The starting design was a nanobody modelled against a putative 3-methyladenine DNA glycosylase from Myxococcia, where it sat on a site made largely of loops and strands.

Target sequence: MQPSILQQDFYAQPALVVARELLGAVLVSRLDCGEVMRARIVQTEAYHQHDRACHAFGGRKTKRNAVLFEAGGVAYVYFVYGMHWMFNVVTGDCGTAEAVLIRAVVPVDGATTIARNRGFTSANPAPAVPERWLDGPAKLAQGLGLSGRHNGLVLDGSAAVWLQVGAPVADDRVRTGPRIGVDYAGADALLPWRFWLA

Starting nanobody, numbered sequentially along the chain: QVQLVESGGGLVQAGGSLRLSCAASGFDDDDIDVAWYRQAPGKEREWVAAIQDFGDPTKYADSVKGRFTISRDNAKNTVYLQMNSLKPEDTAVYYCYVHEDGDYWGQGTQVTVSA

Predicted complex (target, then binder):
């Protein structure tokens, strides 16, 4: 039995709902060469246009963030600090900017490809435990080969990136707290919009 | 046309300071992150510091943290890299970099730190 691919009706839900429900889901990335990597989602963050941490706060629409205003079910992938790709899924209705950042995943399949993409060397060796290979948003984008070419792709299985239903996650395993790296957002930096598995 | 023009490089003694400027023009909007990279002779280009367009958060390589400060003057579309307590190992060509719909690099400005 093959896992179901998450469809547009799942992503049409509010970002806070999707952020919680994506815990345990499997993020899948296929390279042009045909190699496929799968990783289970263990940490997410929600963003909404009324929240000062969101790129679209106040309805601000730019060339960079325009994807956020599409109907849910597309990838929003942006380059930050001139160095890192950040992978998000757009949620909610068309015209409302809200999204879920994928912050950490654990490898399920394609470990050799993931290790290669992470560029481990003798000077920067792979952690012994593969669970540490993708435990940050920049790390997982690099390891899964996600970049700006994924921006705007539909997540229904028709493109090179999609998400699959995972094993159910019990509520008592879910932790919540403030998002990471959003101090500029003032009081909104305290919103408990980050979700992770204990 | 997208253009990035660096200036402010030069020769300075160890312990000294320089301020680099990156003047940016030709971008479709003002939603741009700017980074500084550097390349020493015989080495690969390395990331030094960056400032995001959104909220102006900054980030630094460990080797420069506490000594270098990146800042932005949006009215002038200019990003600055204030380099204090310079060391001979900071000697490199410094490049301004922007990613928008492609990768844009300036021509570079030479910084030479003598012992």
């Amino acid at each position: 039995m093959q896992p179901s691919i998450l469809q547009q009706d799942f992503y049409a839900q509010p970002a806070l709902v999707v952020a919680r429900e994506l815990l345990g889901a499997v993020l899948v990335s296929r390279l042009d060469c045909g190699e496929v990597m799968r990783a289970r989602i263990v940490q997410t963050e929600a963003y909404h246009q009324h929240d000062r941490a969101c790129h679209a706060f106040g309805g601000r629409k730019t060339k960079r963030n325009a994807v956020l205003f599409e109907a849910g079910g597309v990838a929003y992938v942006y380059f930050v600090y001139g160095m890192h790709w950040m992978f998000n899924v757009v949620t909610g209705d068309c015209g409302t900017a809200e999204a879920v950042l994928i912050r950490a995943v654990v490898p399920v399949d394609g470990a050799t490809t993931i290790a290669r993409n992470r560029g481990f060397t003798s000077a920067n060796p792979a952690p012994a435990v593969p669970e540490r290979w993708l435990d940050g948003p920049a790390k997982l984008a690099q390891g899964l080969g996600l970049s700006g070419r994924h921006n705007g792709l539909v997540l229904d299985g028709s493109a090179a990136v999609w998400l699959q239903v995972g094993a159910p996650v019990a509520d008592d395993r879910v932790r919540t707290g403030p998002r990471i790296g959003v101090d500029y957002a003032g009081a909104d930096a305290l919103l408990p919009w980050r979700f992770w598995l204990a | 046309q997208v253009q990035l023009v660096e200036s402010g490089g030069g020769l300075v003694q160890a312990g000294g300071s320089l301020r680099l400027s990156c003047a940016a023009s030709g971008f479709d909007d003002d939603d741009i992150d700017v980074a500084w990279y550097r390349q020493a002779p015989g080495k690969e280009r390395e990331w030094v510091a960056a400032i995001q367009d959104f909220g102006d958060p900054t980030k630094y390589a460990d080797s420069v943290k506490g000594r270098f400060t990146i800042s932005r003057d949006n009215a002038k579309n200019t990003v600055y890299l204030q380099m204090n307590s310079l060391k001979p190992e900071d000697t490199a060509v410094y490049y301004c970099y922007v990613h928008e719909d492609g990768d844009y690099w300036g021509q570079g400005t030479q910084v030479t730190v003598s012992a």

All structures and all gains or losses in binding were computed, and none was checked by experiment.

The binder's acidic CDR1 faced a basic target loop: D28 paired with K63, D30 with R60 and D33 with R64, while D29 and D31 made hydrogen bonds. Binder D53 and D101 added salt bridges. CDR2 and framework W47 surrounded target Y81, binder F54 lay against target H55 and Y184, and CDR3 covered target F79 and W85. Each design was compared with the parent sequence, meaning the best one so far.

The first design, D33S+D53P+G55L, was predicted to be tolerated. Binder positions 33 and 53 both gave up salt bridges to target R64, while L55 in CDR2 packed against target H55 and Y184, where glycine had offered little. New nonpolar contact may have offset the lost charge pairs. The parent sequence was retained.

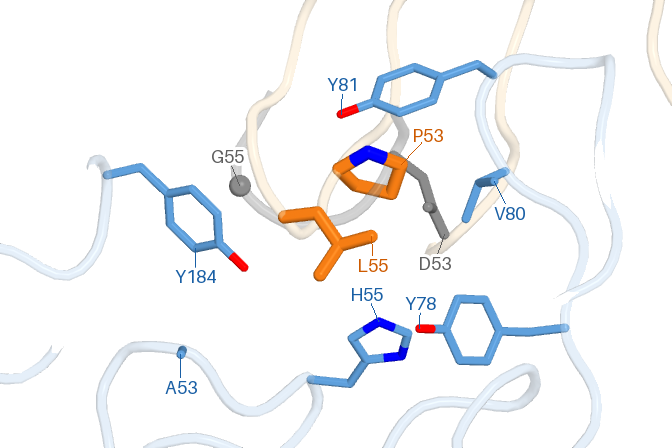
G55L and D53P near target H55, Y81 and Y184, with the old binder laid onto the new pose, old side chains gray, new ones orange and target residues blue. Here and below, any dashes link polar atoms that lie close in one sampled model; the description keeps to bonds found in a majority of the models.

D29E+Y97E gave a large predicted loss. No reliable pose emerged, so only the old contacts offered clues. Binder D29 had hydrogen-bonded to the backbone of target K63, and Y97 in CDR3 had rested on target F79 and G82. Replacing that ring with a charge probably suited the nonpolar surface poorly.

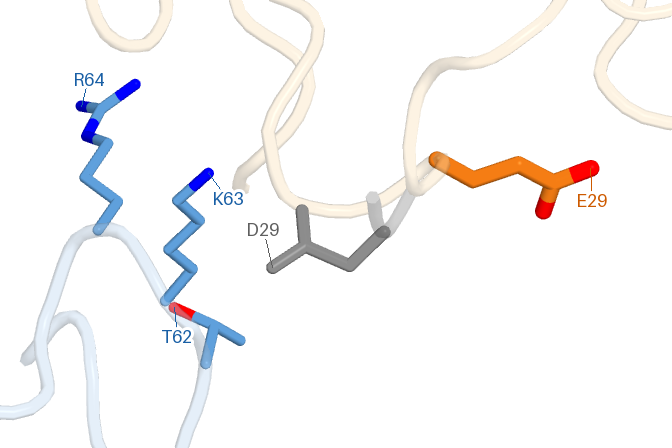
D29E beside target T62, K63 and R64, with the variant laid onto the earlier pose.

With D30S+D33Y+P57A, the modelled interaction got weaker. Binder S30 lost the salt bridge to target R60, and Y33 merely packed on target R64, without the aspartate's charge pairing or its bond to the target Y81 backbone. In CDR2, A57 touched target Y81 instead of Y184. Stripping acids from beside a basic loop was a plausible cause.

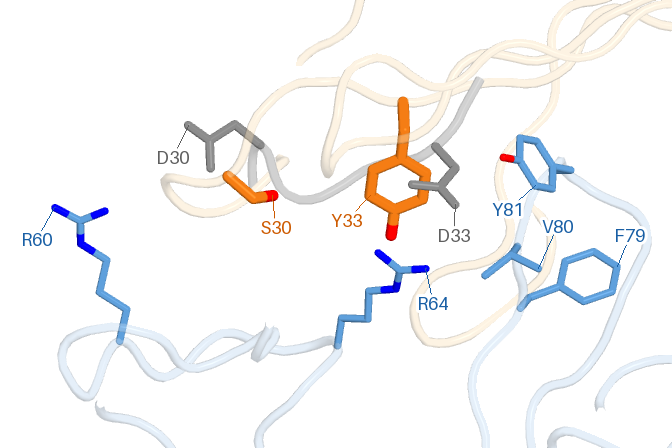
D33Y and D30S with target R60, R64 and Y81.

D29S+A50M+Q52Y was predicted to be severely damaging, and the complex could not be modelled with confidence. Binder A50 and Q52 had both fitted against target Y81, so larger side chains may have crowded it. The hydrogen bond from binder position 29 was also at risk.

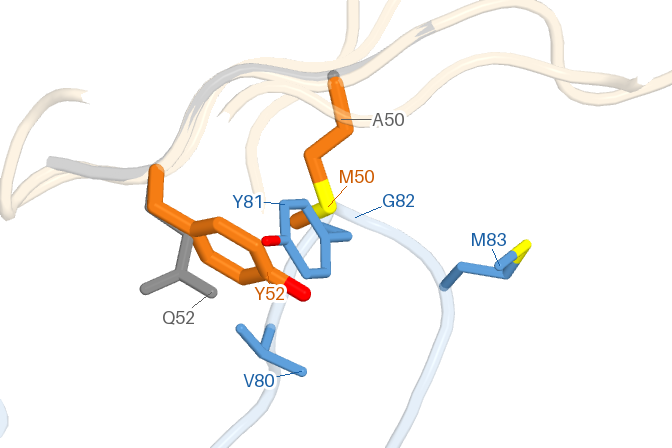
Q52Y and A50M near target V80, Y81 and G82, with the variant laid onto the earlier pose.

The predicted effect of D28P+F54Y+H99F was strongly negative. Binder F99 kept the histidine's contacts with target F79 and W85, while Y54 left target Y184 and hydrogen-bonded to the F79 backbone. Binder P28 could not pair with target K63, and the salt bridges of binder D30 and D101 vanished too, suggesting a broadly loosened grip on the basic loop.

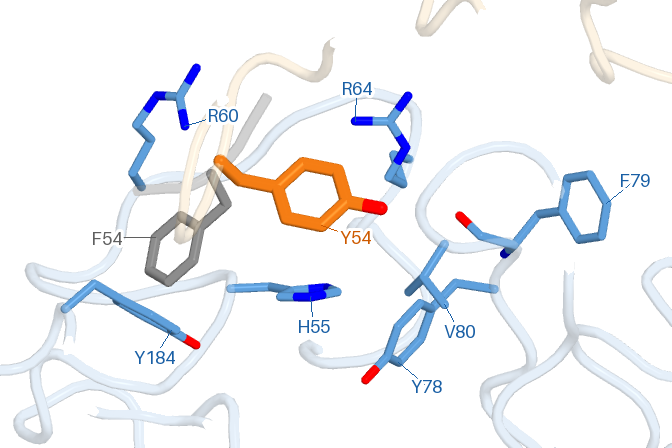
F54Y among target H55, R64, F79 and Y184.

D31N+D33Y+G55S was expected to reduce affinity sharply. It yielded no dependable pose. Binder D31 had hydrogen-bonded to target T62, and both replaced aspartates had lain against target R64, so neutralizing them together may have removed an electrostatic anchor.

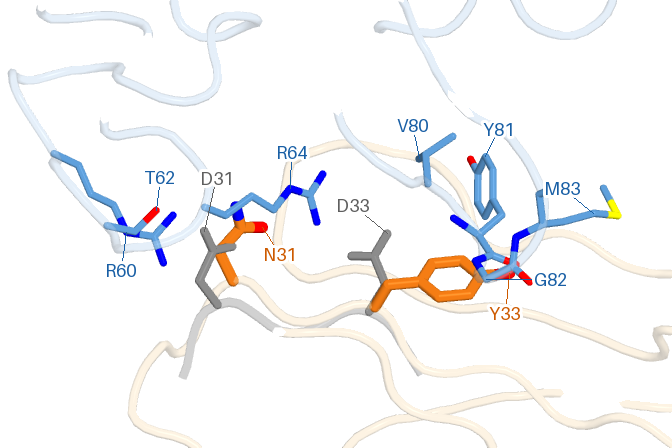
D33Y and D31N near target T62, R64 and Y81, with the variant laid onto the earlier pose.

F54L+P57Y, both in CDR2, brought a large predicted loss. Binder Y57 still met target Y184, but L54 only grazed target R60, abandoning the phenylalanine's seat against target A53, C54, H55 and Y184. Leucine may have been a poor substitute for a flat ring, and losing proline may have loosened the loop.

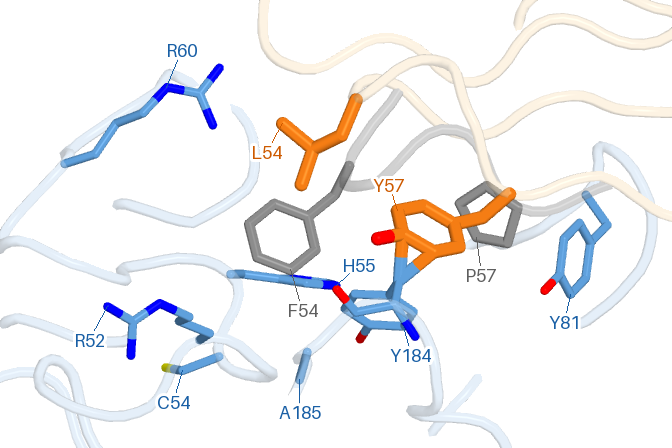
F54L and P57Y with target C54, H55, R60 and Y184.

D28E+G55L was predicted to be advantageous and became the parent sequence. The pose shifted: binder L55 packed on target H55 and Y184, and binder Q52 and D56 gained hydrogen bonds to target Y81. Meanwhile binder E28 hardly reached target K63, and several other CDR1 contacts lapsed. Better CDR2 packing seemed the likelier source of the gain, although neither mutation was tested alone.

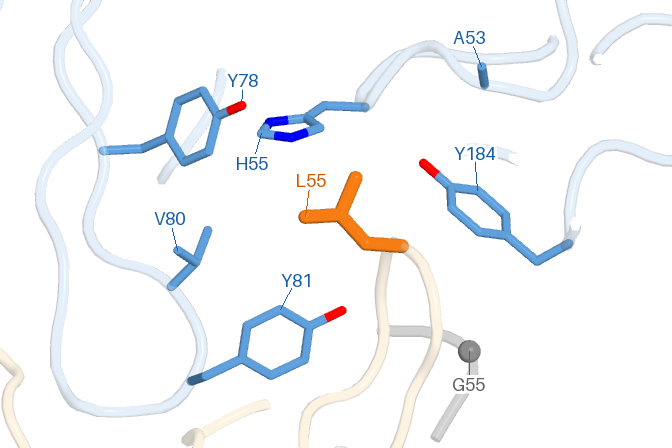
G55L near target H55, Y81 and Y184, with the old binder laid onto the new pose.

I32Y+H99K was expected to enhance affinity, and both mutations were carried forward. Binder Y32 made no lasting target contact, and K99 lay on target F79 and W85 as histidine had. Lysine can suit aromatic rings through its long chain and positive tip, but these unchanged contacts did not explain the gain. The effect may have been indirect, since binder D29 and D31 recovered hydrogen bonds to target K63 and T62.

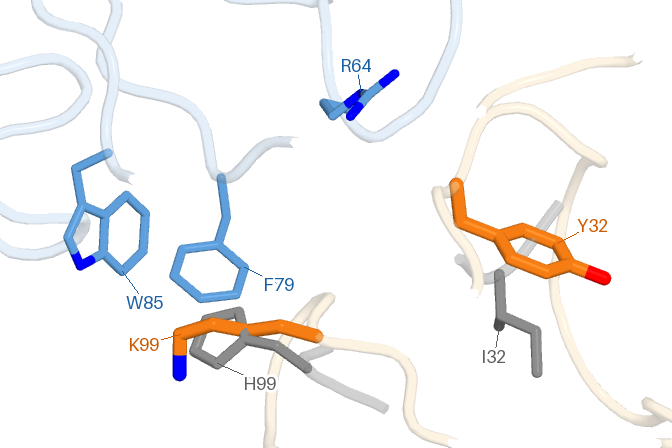
H99K and I32Y with target R64, F79 and W85.

For Q52M+D101Y, the predicted effect was negative. Binder M52 added target V80 to its contact with Y81, while Y101 in CDR3 only leaned on target K63, where aspartate had formed a salt bridge. The extra packing perhaps failed to repay the lost charge pair.

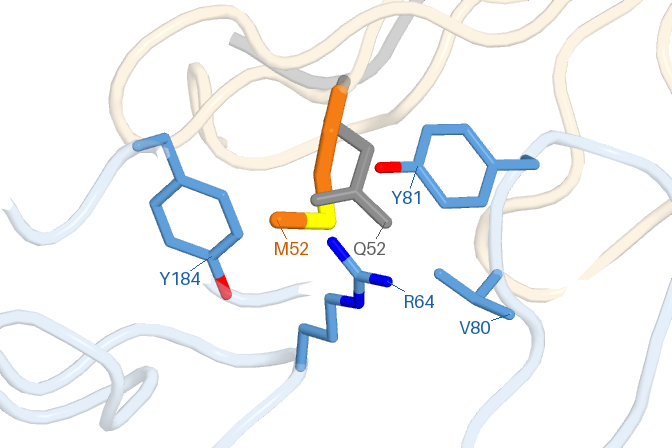
Q52M near target V80, Y81 and Y184.

D31N+Q52E made the modelled interaction much weaker. Binder E52 gained a salt bridge to target R64, but N31 lost the aspartate's hold on target T62 and R64, and binder D33 came away from target Y81. An acid in CDR2 apparently could not stand in for the CDR1 network.

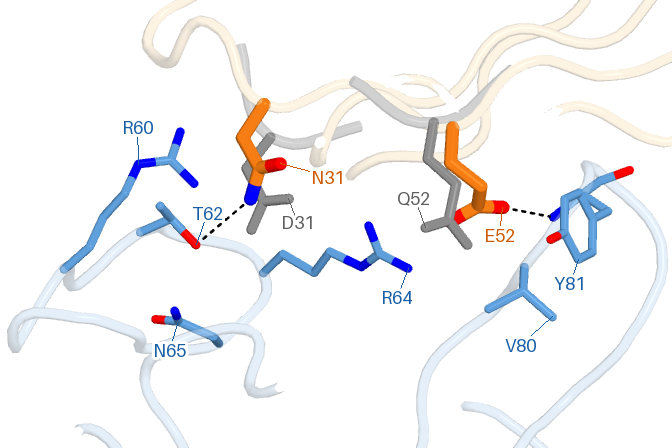
D31N and Q52E with target T62, R64 and Y81.

D33G+A50V was predicted to be highly damaging. No trustworthy pose was obtained. Binder D33 had linked target R64 to the Y81 loop, which glycine has no side chain to do, and a branched valine at binder position 50 may have pressed too closely on target Y81.

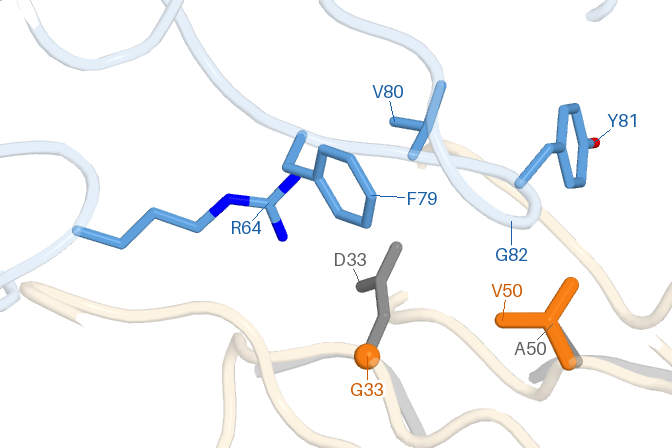
D33G and A50V near target R64, V80 and Y81, with the variant laid onto the earlier pose.

A large predicted loss also followed D29T+D33S. Binder S33 hydrogen-bonded to the backbone of target Y81 and G82 but could not form the R64 salt bridge. Binder T29 lost its target contacts, and D31 slipped from target T62 and R64. Since D33S had appeared in a tolerated design, its cost probably depended on the surrounding sequence.

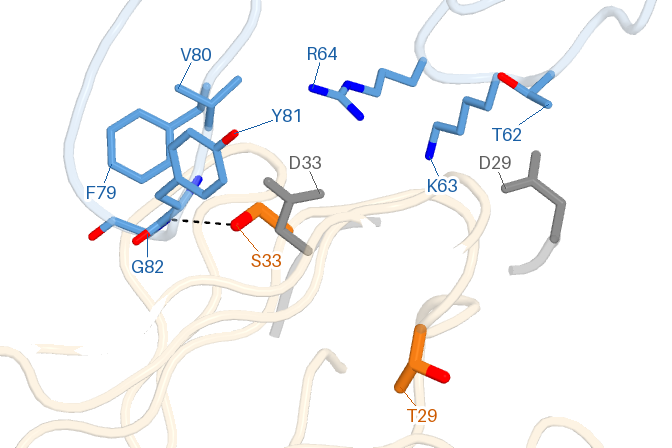
D33S and D29T with target K63, R64, Y81 and G82.

D31F+D56N+D101L was expected to reduce affinity greatly. Binder F31 still touched target T62, but the salt bridges from positions 31 and 33 to target R64 disappeared, as did that from 101 to target K63. Binder position 56 had no stable contact before or after. Greasy side chains seemed poor partners for this charged patch.

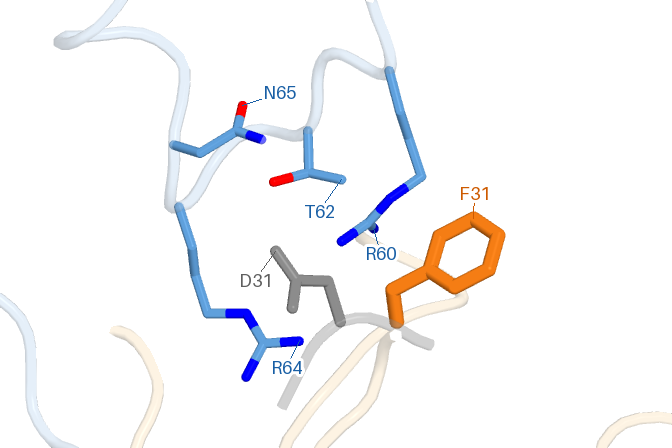
D31F beside target R60, T62 and R64.

Q52M+F54Y+G102D produced a predicted gain and became the parent sequence. Binder M52 spanned target H55, Y81 and Y184. Binder F54 had by then lost steady contact, whereas Y54 packed on target H55, R60 and Y184 and hydrogen-bonded to the target R52 backbone. Binder D102 stayed clear of the target, and D31 gained a salt bridge to target R60. Both CDR2 mutations had appeared in losing designs, so any benefit probably depended on context.

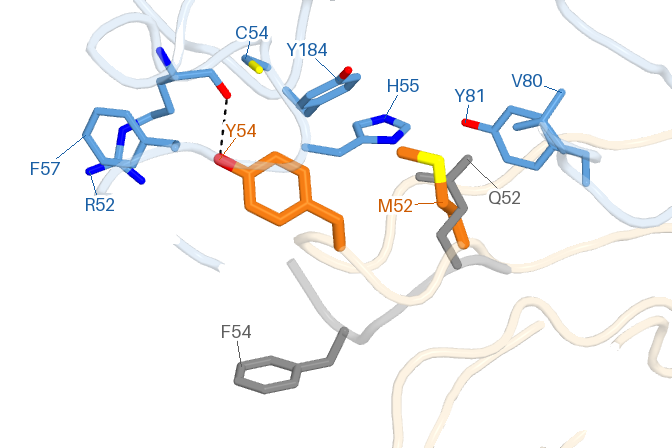
F54Y and Q52M near target R52, H55, Y81 and Y184, with the old binder laid onto the new pose.

With D31W+Y32D, the modelled interaction weakened. Binder W31 made no persistent contact, forfeiting salt bridges to target R60 and R64 and the hydrogen bond to T62. Binder D32 only packed on target R64, suggesting that the acid's exact placement mattered.

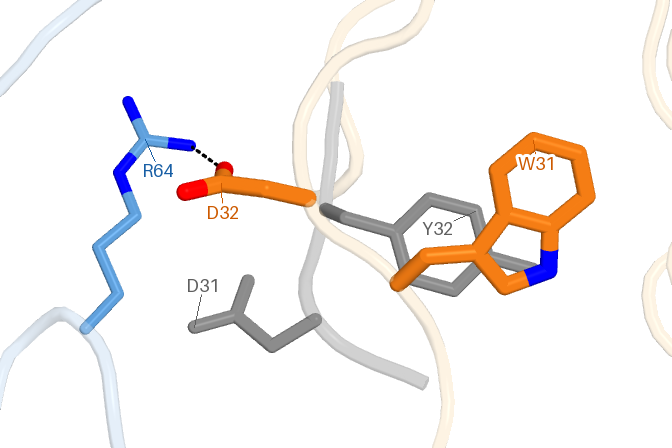
D31W and Y32D beside target R64, with the old binder laid onto the new pose.

Y54F+D101E was predicted to be damaging. Without its hydroxyl, binder residue 54 lost the bond to the target R52 backbone and moved to target F57. The longer binder E101 scarcely touched target K63. Either conservative mutation could have been responsible, as each gave up a polar contact.

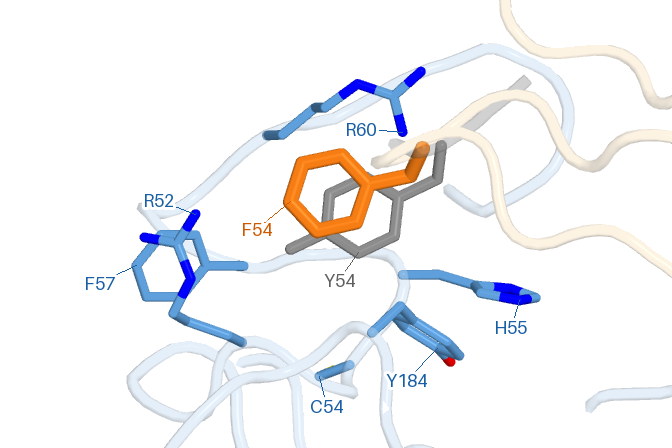
Y54F with target R52, H55, F57 and Y184.

The best design overall carried D28E+I32Y+Q52M+F54Y+G55L+H99K+G102D. It showed a large predicted gain over the start and a confidently modelled interface, in which binder E28 paired with target K63.

Final sequence: QVQLVESGGGLVQAGGSLRLSCAASGFEDDDYDVAWYRQAPGKEREWVAAIMDYLDPTKYADSVKGRFTISRDNAKNTVYLQMNSLKPEDTAVYYCYVKEDDDYWGQGTQVTVSA

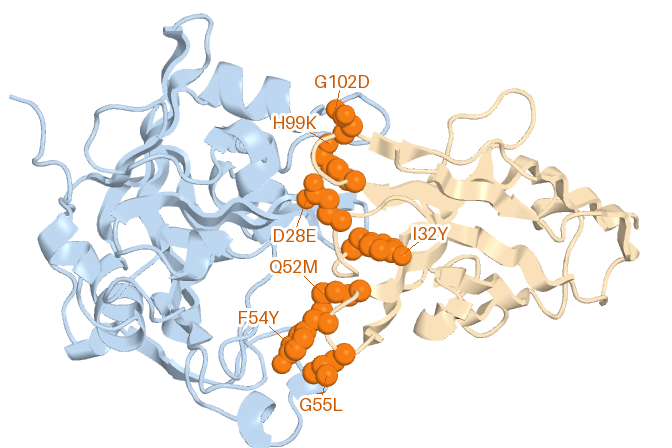
The final complex, with the target pale blue, the binder pale orange and side chains that differ from the start as orange spheres.

Because mutations came in groups, the lessons for single positions remained inferences. Against the target's basic loop from R60 to R64, the predictions favored aspartates at binder positions 29, 31, 33 and 101, with acids also at 28 and 53. Against target H55, Y81 and Y184, they favored a packed CDR2: small A50, flexible M52, Y54 with its hydroxyl, nonpolar L55 and P57. Binder Y97 and K99 covered target F79 and W85, while the unmutated Y37, W47 and K59 held the target's Y81 loop. The predictions argued against replacing D29, D31 or D101, even conservatively, and usually against losing D33. They also disfavored designs with more bulk at position 50, leucine at 54 or an acid at 97.